Researcher: The target is glutathione peroxidase from an Actinomycetota bacterium.

Target sequence: MTLKSIELKMIDGAKKTFADFSNGPVLVVNVASRCGLTPQYEALEELQKKYASKGFTVLGVPSGQFFQELADEQAISEYCSTTWGVTFPMTEKSKVNGRSRHALYKELVKAKDSSGKAGPVMWNFEKFLVLPTGEIKRFRPTTKPDDAAIIEAIEGAL

Starting binder, a 92-residue minibinder: GYSEEFKKLMLEKANQLLKIAEELEKNSKNKFGMFIFKGWIKYAKLDYEDFDPNDLKAYLKGIIDFINELKDDAGDKYEEIVKLLKELIEKI

Folding the sequences together gives this model.
Amino acid sequence: MTLKSIELKMIDGAKKTFADFSNGPVLVVNVASRCGLTPQYEALEELQKKYASKGFTVLGVPSGQFFQELADEQAISEYCSTTWGVTFPMTEKSKVNGRSRHALYKELVKAKDSSGKAGPVMWNFEKFLVLPTGEIKRFRPTTKPDDAAIIEAIEGAL
Amino acid sequence: GYSEEFKKLMLEKANQLLKIAEELEKNSKNKFGMFIFKGWIKYAKLDYEDFDPNDLKAYLKGIIDFINELKDDAGDKYEEIVKLLKELIEKI
């Protein structure tokens, strides 16, 4: 199965595939509404606004696995849009670790970070930049979305 | 699945680690880092059975990597934290 054929159910109920977002680079980020890292939502939205016209997409994946997400998708969507102005697409609430993890994350966690380490998602706001070539660049939760390494990787793929 | 012996060990060591994490969160100057450490232990304690063995090893090793970077903040608890995590990893 290629990444592009992976099915996604969006937070509004729409059914899509990863291909629907991946004509250009896609920054996939697992998120949670009650996390201390939620200020990153603002920076993620700024990336979306800056690069969307050039084919870049932020894809948010809400997850309750770190015990910091809201119970239902309507509450998650309302929180993100009203508190942080989020307009980038978000999937339904999904699992990012374990045997029942979303098929997208089964593939994403094979990617190594800059230290050469693959493996499970470690916390909320872990970032996977999927390039049109299929290459995946991985950034850990505390790396801000506007970090120079992320910006350079996006611009290099546009 | 995991053996009953491992399940007992996981519960025992995770509870010891959580007690340490709570003390560190209260007393460390890096309360946010210790809050995240606590969250990692809690997640492993509650959901480890949903990991295959290699993923659980990788997750626990990731916790060790984090606490190594925060060695000064962990203070005199650092060696105990690493020991407990390595004991779990060895028995997986």
């Amino acid at each position: 199965m290629t990444l592009k054929s992976i099915e996604l159910k969006m937070i509004d109920g729409a059914k899509k595939t990863f291909a629907d977002f991946s004509n250009g680079p896609v920054l996939v980020v697992n998120v949670a509404s009650r996390c201390g890292l939620t200020p990153q939502y603002e920076a993620l939205e700024e990336l979306q606004k800056k690069y969307a016209s050039k084919g870049f997409t932020v894809l948010g994946v809400p997850s309750g696995q770190f015990f910091q997400e809201l119970a239902d998708e309507q509450a998650i969507s309302e929180y993100c849009s009203t508190t942080w102005g989020v307009t980038f697409p978000m999937t339904e609430k999904s699992k990012v670790n374990g045997r029942s993890r979303h098929a997208l994350y089964k593939e994403l966690v094979k990617a190594k970070d800059s230290s050469g380490k693959a493996g499970p998602v470690m916390w909320n706001f872990e970032k996977f930049l999927v390039l049109p070539t299929g290459e995946i660049k991985r950034f850990r939760p505390t790396t801000k979305p506007d970090d120079a390494a992320i910006i350079e990787a996006i611009e290099g793929a546009l | 699945g995991y053996s009953e012996e491992f399940k007992k060990l996981m519960l025992e060591k995770a509870n010891q680690l959580l007690k340490i994490a709570e003390e560190l969160e209260k007393n460390s100057k890096n309360k946010f880092g210790m809050f995240i450490f606590k969250g990692w232990i809690k997640y492993a304690k509650l959901d480890y059975e949903d990991f295959d063995p290699n993923d659980l090893k990788a997750y626990l090793k990731g916790i060790i990597d984090f606490i190594n970077e925060l060695k000064d903040d962990a203070g005199d608890k650092y060696e105990e934290i690493v020991k407990l995590l390595k004991e779990l990893i060895e028995k997986i």

Every structure here is a model, and every binding effect reported comes from a computed interface score, not from an experiment. Trial 1 combines F32Y + A58I + G62A. How does it compare with the starting design?

Modeller: The trio is predicted to bind worse, so the starting design remains the incumbent. Phe32, on the binder's helix 2, packs against the target's Leu37, and Tyr32 still does. On helix 3, Ala58 and Gly62 only graze the target's Pro120 and Met122, while the larger Ile58 and Ala62 pack on them. Elsewhere, the binder's Ile36 loses its packing on the target's Trp123. The added bulk on helix 3 may cost more in fit than it earns in contact, but the three mutations can't be separated.

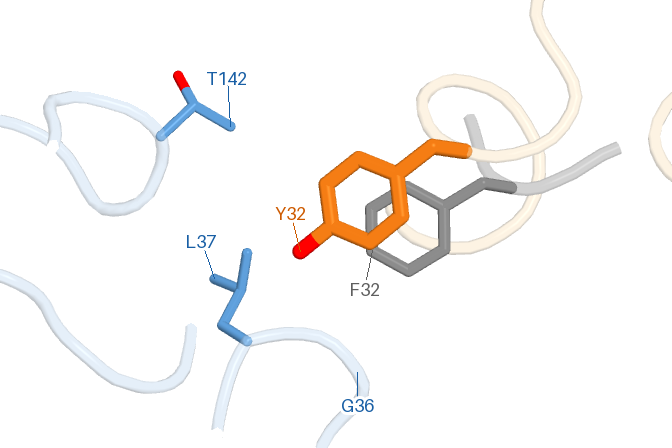
F32Y on the binder, with the old side chain in gray, the new one in orange, and the target's Gly36, Leu37 and Thr142 in blue. Each close-up shows one of several predicted models, with close polar atoms joined by dashes; the discussion ignores those that don't recur across predictions.

Researcher: Trial 2 goes back to the starting design and makes K42R + F51L + D76K. What happens?

Modeller: This combination is computed to be favorable, and all three mutations carry forward in a new incumbent. The contacts don't make the reason obvious. Lys42, on helix 2, packs on the target's Phe67, whereas Arg42 merely comes near Trp123. Phe51, in the loop after that helix, packs on the target's Asn97 and Pro120, and its backbone hydrogen-bonds to Arg99; Leu51 only brushes Asn97 and Gly98. Residue 76 lies in a loop away from the target. Binder residues Ile36 and Tyr43 also lose packing, on Trp123 and Phe67 respectively. On the other side of the ledger, Phe32 gains packing on Gly36, and the Tyr59 side chain gains a hydrogen bond to the backbone of Met122. That new polar contact may help offset the losses.

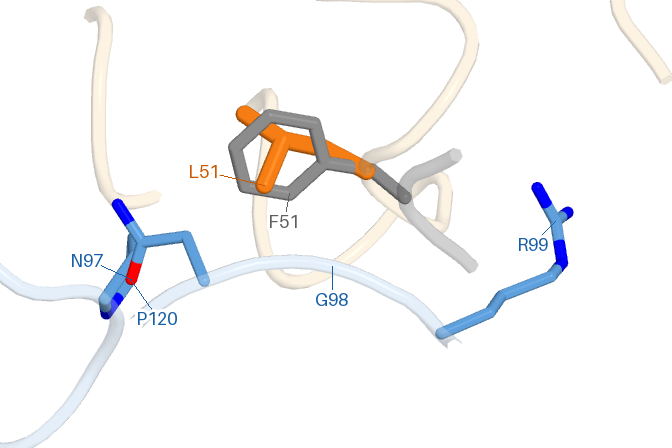
F51L in the binder's loop, with the target's Asn97, Gly98, Arg99 and Pro120.

Researcher: In trial 3, Y48H is the only mutation. Does it matter?

Modeller: Yes, it is predicted to bind worse, and the incumbent stands. Residue 48 is on helix 2, but neither Tyr48 nor His48 has a steady contact with the target. Since the mutation is alone, the effect belongs to it, yet the contacts offer no explanation.

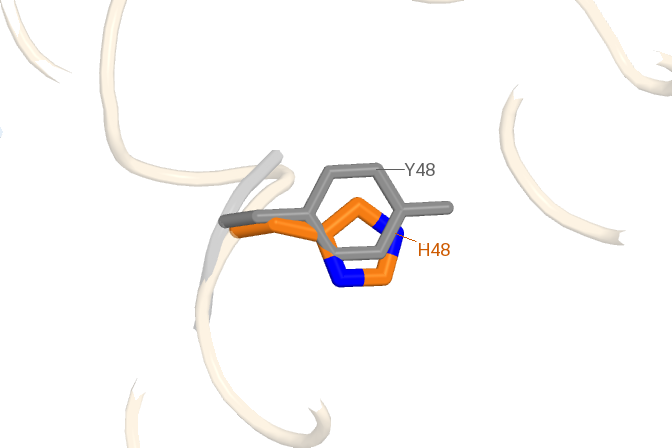
Y48H on helix 2 of the binder, where no target residue is close enough to be drawn.

Researcher: Trial 4 pairs R42F with I63L. Is a ring at position 42 any use?

Modeller: The pair is predicted to bind more weakly, and it is dropped. Arg42 sits near the target's Trp123; Phe42 shifts towards Phe67 but only skims it. On helix 3, Ile63 and Leu63 both lightly touch Met122. The binder's Ile36 does gain packing on Leu37. One possible reason for the result is that Phe42 gives up a charged, soluble side chain without burying its greasy ring, though I63L could also contribute.

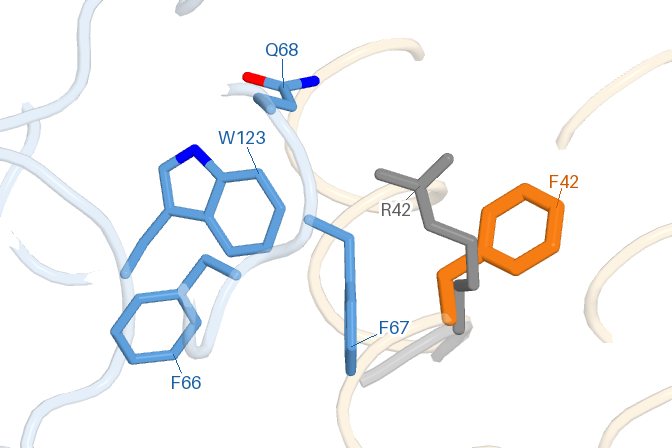
R42F on the binder, with the target's Phe66, Phe67, Gln68 and Trp123.

Researcher: Trial 5 is R42K + Y43W + G62M. What does the model say?

Modeller: It is predicted to bind far worse, and the incumbent is kept. In the incumbent, Tyr43 on helix 2 packs on the target's Gln65 and Phe66 and hydrogen-bonds to Asn97. Arg42 and Gly62 make only light contact, with Trp123 and Met122. The model can't place the variant reliably, so its new contacts can't be read. Trp43 is bulkier than Tyr and lacks its hydroxyl, which may upset this mixed greasy and polar site. Met62 also adds bulk, so blame can't be assigned.

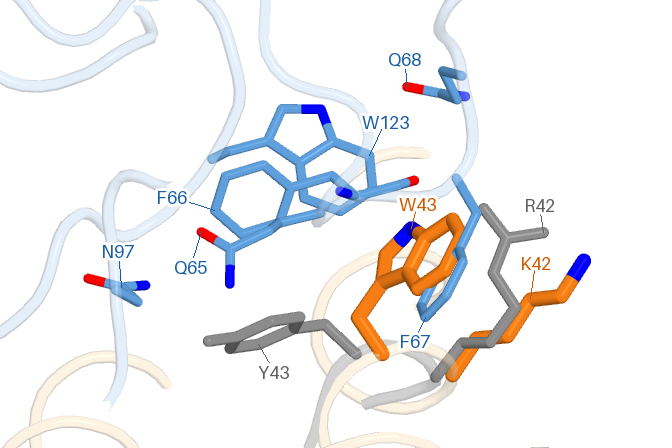
Y43W and R42K laid onto the earlier design's pose, with the target's Gln65, Phe66, Phe67, Gln68, Asn97 and Trp123.

Researcher: Trial 6 tests R42K + Y43D + D55H. How does that do?

Modeller: This one is also predicted to bind far worse, and nothing carries forward. Besides the Tyr43 contacts, it alters Asp55 on helix 3, which forms a salt bridge with the target's Arg101 and packs on Pro120. Again the predicted placement is too uncertain to show what replaces them. Asp43 has no ring to lay against Phe66, and His55 lacks the firm negative charge that suits Arg101. Either loss may matter, and the trial doesn't tell them apart.

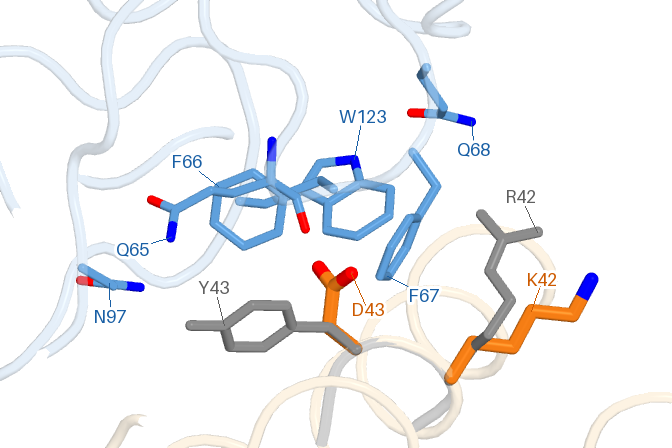
Y43D and R42K laid onto the earlier design's pose, with the target's Gln65, Phe66, Phe67, Gln68, Asn97 and Trp123.

Researcher: Trial 7 changes three positions on helix 2: I36H + R42E + L46I. Better or worse?

Modeller: Neither; it is predicted to bind about as well as the incumbent, which stays in place. Ile36 only touches the target's Trp123, while His36 packs on both Trp123 and Leu37. Glu42 moves from Trp123 to a light contact with Phe67, and Ile46 keeps Leu46's packing on Phe67. The binder's Tyr43 gains packing on Phe67 and Asp50 a salt bridge with Arg99, but Phe32 loses Gly36. The extra contacts bring no net gain in the prediction, perhaps because some of the three mutations offset others.

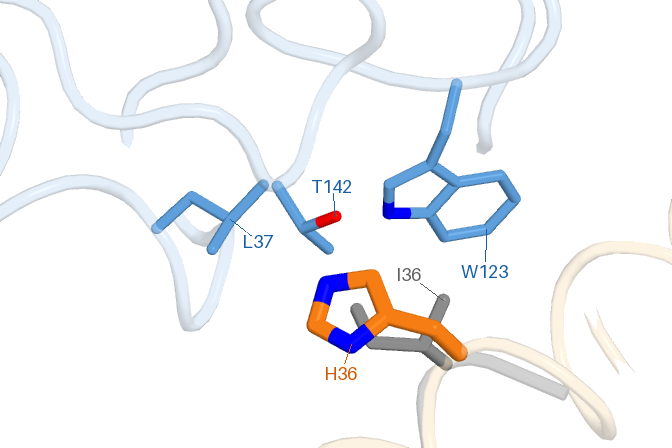
I36H on the binder, with the target's Leu37, Trp123 and Thr142.

Researcher: Trial 8 is L51M + D55N. Does Asn do the job of Asp at 55?

Modeller: The pair is computed to be strongly unfavorable, so Leu51 and Asp55 stay. Leu51 only brushes the target's Asn97 and Gly98, whereas Asp55 has its salt bridge with Arg101 and its packing on Pro120. No trustworthy placement emerges for the variant. Asn is about the size of Asp but uncharged, so it can't keep the salt bridge, and that may be part of the cost. L51M came along too, so the case against Asn isn't proven.

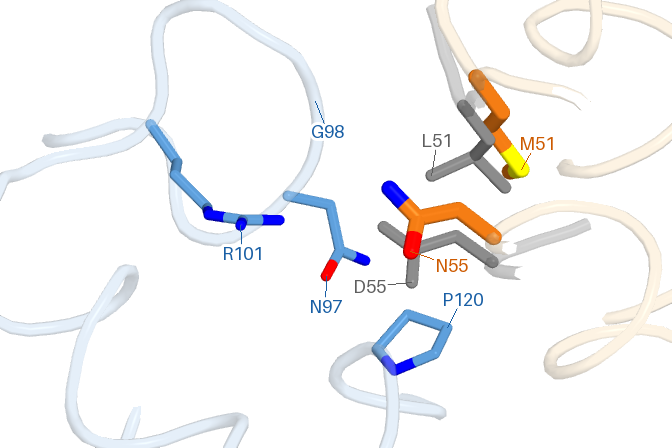
L51M and D55N on the binder, with the target's Asn97, Gly98, Arg101 and Pro120.

Researcher: Trial 9 puts in larger rings, L46Y + Y59W. What is the effect?

Modeller: It is predicted to bind far worse, and the incumbent holds. Leu46, on helix 2, packs on the target's Phe67. Tyr59, on helix 3, packs on Pro120 and Met122, and its side chain hydrogen-bonds to the backbone of Met122. The variant's pose is too unsure for its contacts to be listed. Both replacements are bulkier, and Trp59 loses the tyrosine hydroxyl, so crowding or a lost polar contact may be involved. The pair doesn't show which mutation does the harm.

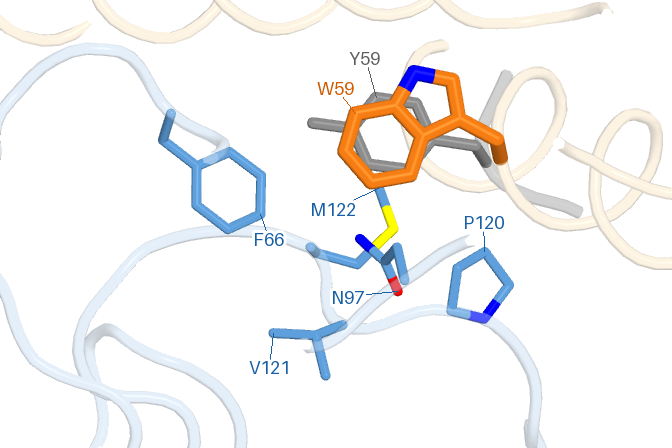
Y59W on helix 3 of the binder, with the target's Phe66, Asn97, Pro120, Val121 and Met122.

Researcher: Trial 10 is K83R alone, on helix 4. Does it register?

Modeller: It is predicted to make no real difference, so the incumbent isn't replaced. Neither Lys83 nor Arg83 has a steady contact with the target, and the positive charge is kept. A neutral result fits such a conservative swap away from the interface.

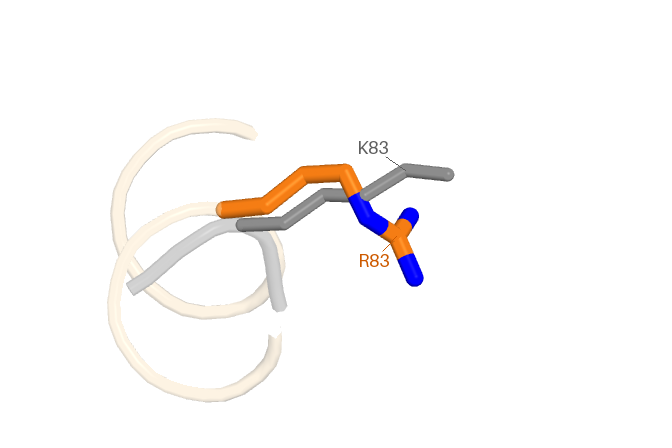
K83R on helix 4 of the binder, with no target residue close enough to be drawn.

Researcher: Trial 11 is also a lone mutation, G39L on helix 2. What does a side chain do there?

Modeller: It is predicted to bind far worse, and Gly39 stays. Gly39 just touches the target's Trp123, while Leu39 packs on it. The mutation gains a greasy contact and still loses heavily. Leucine's bulk may crowd a spot where glycine lets the helix sit close. With nothing else changed, the penalty belongs to G39L.

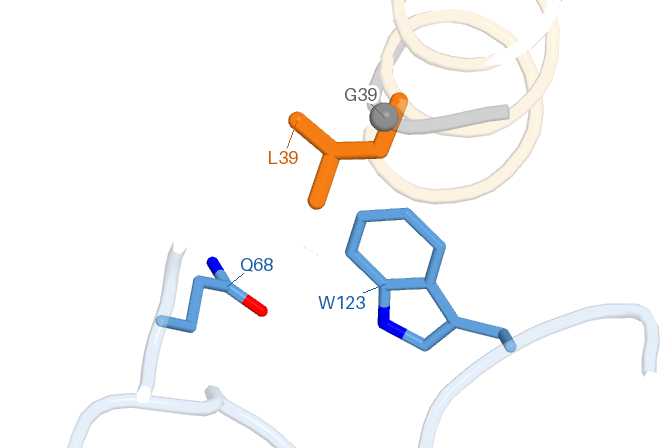
G39L on the binder, with the target's Gln68 and Trp123.

Researcher: Trial 12 removes two acidic residues, D47S + E90S. What is the outcome?

Modeller: The pair is predicted to bind better, and both mutations enter the new incumbent. Asp47, on helix 2, lies at the edge of the target's Gln65 and Phe67, and Ser47 keeps the same light touch. Residue 90, on helix 4, has no steady contact before or after. Taking a negative charge away from the greasy Phe67 may help, but the contacts barely change and the two mutations aren't separated.

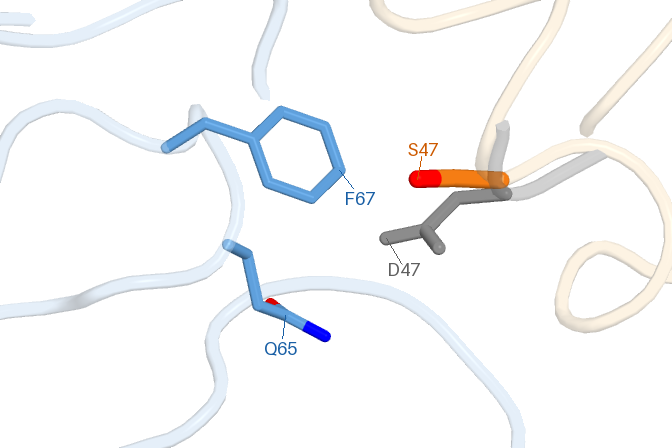
D47S on the binder, with the target's Gln65 and Phe67.

Researcher: Trial 13 returns to Tyr43 with Y43R + L51I. Can Arg stand in for Tyr?

Modeller: The combination is predicted to bind far more weakly, so the incumbent keeps Tyr43 and Leu51. Tyr43 still packs on the target's Gln65 and Phe66 and hydrogen-bonds to Asn97; Leu51 still makes light contact with Asn97 and Gly98. The variant has no dependable placement. Arg is long and polar but has no aromatic ring for Phe66, which may be why it falls short. L51I could share the blame.

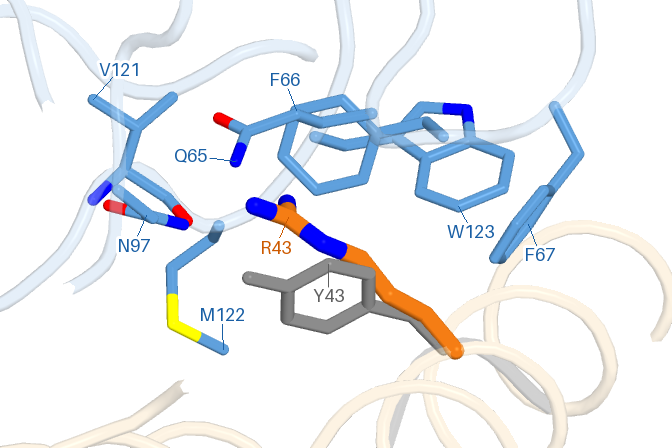
Y43R laid onto the earlier design's pose, with the target's Gln65, Phe66, Phe67, Asn97, Val121, Met122 and Trp123.

Researcher: Trial 14 is W40M by itself, in the middle of helix 2. What does losing the large ring do?

Modeller: The mutation is predicted to bind more tightly, and Met40 joins the incumbent. Trp40 packs on the target's Met122 and Trp123, and Met40 covers the same two residues. Around it, the binder's Phe35 gains packing on Gln68 and Ile36 on Trp123. The slimmer, still greasy Met may leave its neighbors room to settle. This time the gain can be credited to one mutation.

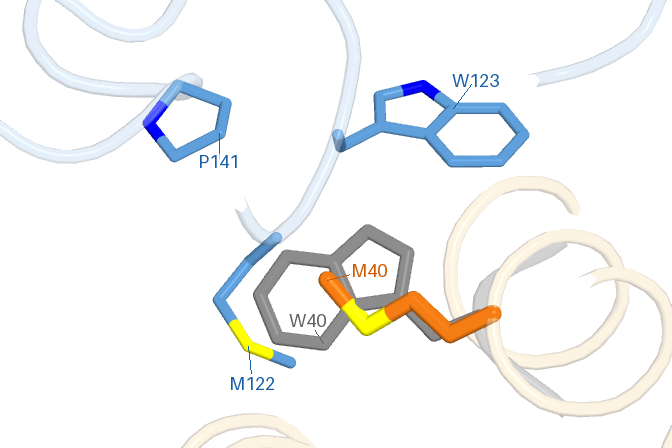
W40M on the binder, with the target's Met122, Trp123 and Pro141.

Researcher: Trial 15 changes helix 3 with D55F + A58D + D65R. How does it compare?

Modeller: It is computed to be roughly neutral, and the incumbent stays. Asp55 gives up its salt bridge with the target's Arg101, but Phe55 packs on Asn97, Arg101, Val109 and Pro120. Asp58 packs on Pro120, which Ala58 only grazes. Asp65 has a salt bridge with Lys117; Arg65 still packs there but brings like charge near Lys117 and Arg140. The binder's Phe35 also loses Gln68. Phe55's broader packing may offset the lost charge pairs, though the trio doesn't prove it.

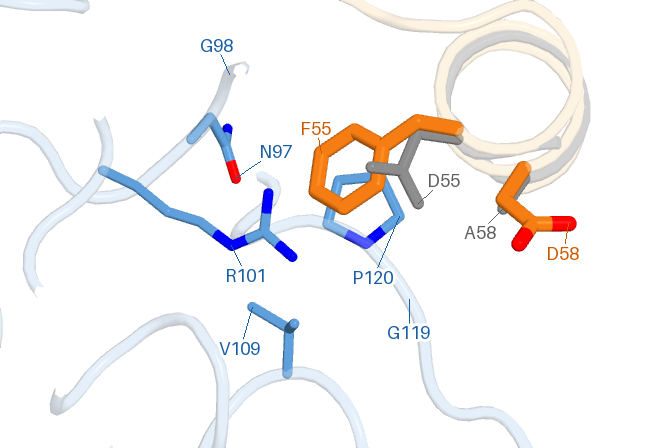
D55F and A58D on the binder, with the target's Asn97, Gly98, Arg101, Val109, Gly119 and Pro120.

Researcher: Which design comes out on top?

Modeller: The incumbent from trial 14, which is predicted to bind far better than the starting design. It carries W40M + K42R + D47S + F51L + D76K + E90S.

Best design: GYSEEFKKLMLEKANQLLKIAEELEKNSKNKFGMFIFKGMIRYAKLSYEDLDPNDLKAYLKGIIDFINELKDDAGKKYEEIVKLLKELISKI

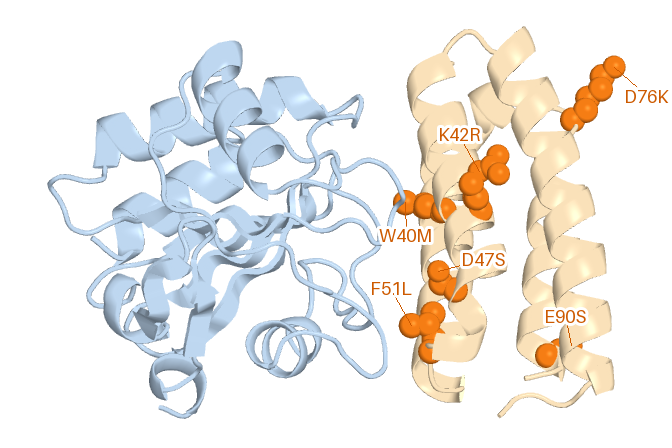
The whole complex, with the target in pale blue, the binder in pale orange, and the side chains that differ from the start as orange spheres.

Researcher: So what does this target want from a binder?

Modeller: The predictions favor a greasy helix 2 over the target's Leu37, Phe67, Met122 and Trp123. Phe32, Ile36, Met40 and Leu46 fill that role. Met at 40 is the clearest gain, and Gly39 should stay small. Ile at 46 and His at 36 appear together in a neutral trial, so those positions may have some freedom.

Tyr43 is best kept: it combines a ring for Phe66 with a hydrogen bond to Asn97, and every trial replacing it fares far worse, though always with other mutations present. Tyr59 plays a similar double role at Pro120 and Met122, with the same doubt about its one replacement.

Around the rim, the target's Arg99, Arg101 and Lys117 suit acids, supplied by Asp50, Asp55 and Asp65. At 55, His and Asn appear only in trials that do far worse, but Phe appears in a neutral one, so the acid is a sound choice and not a strict requirement.

What to avoid is bulk at Gly39 and, more tentatively, extra bulk at 46, 59 and 62. Contact alone is a poor guide: G39L gains packing and loses badly, while Y48H is unfavorable without touching the target at all.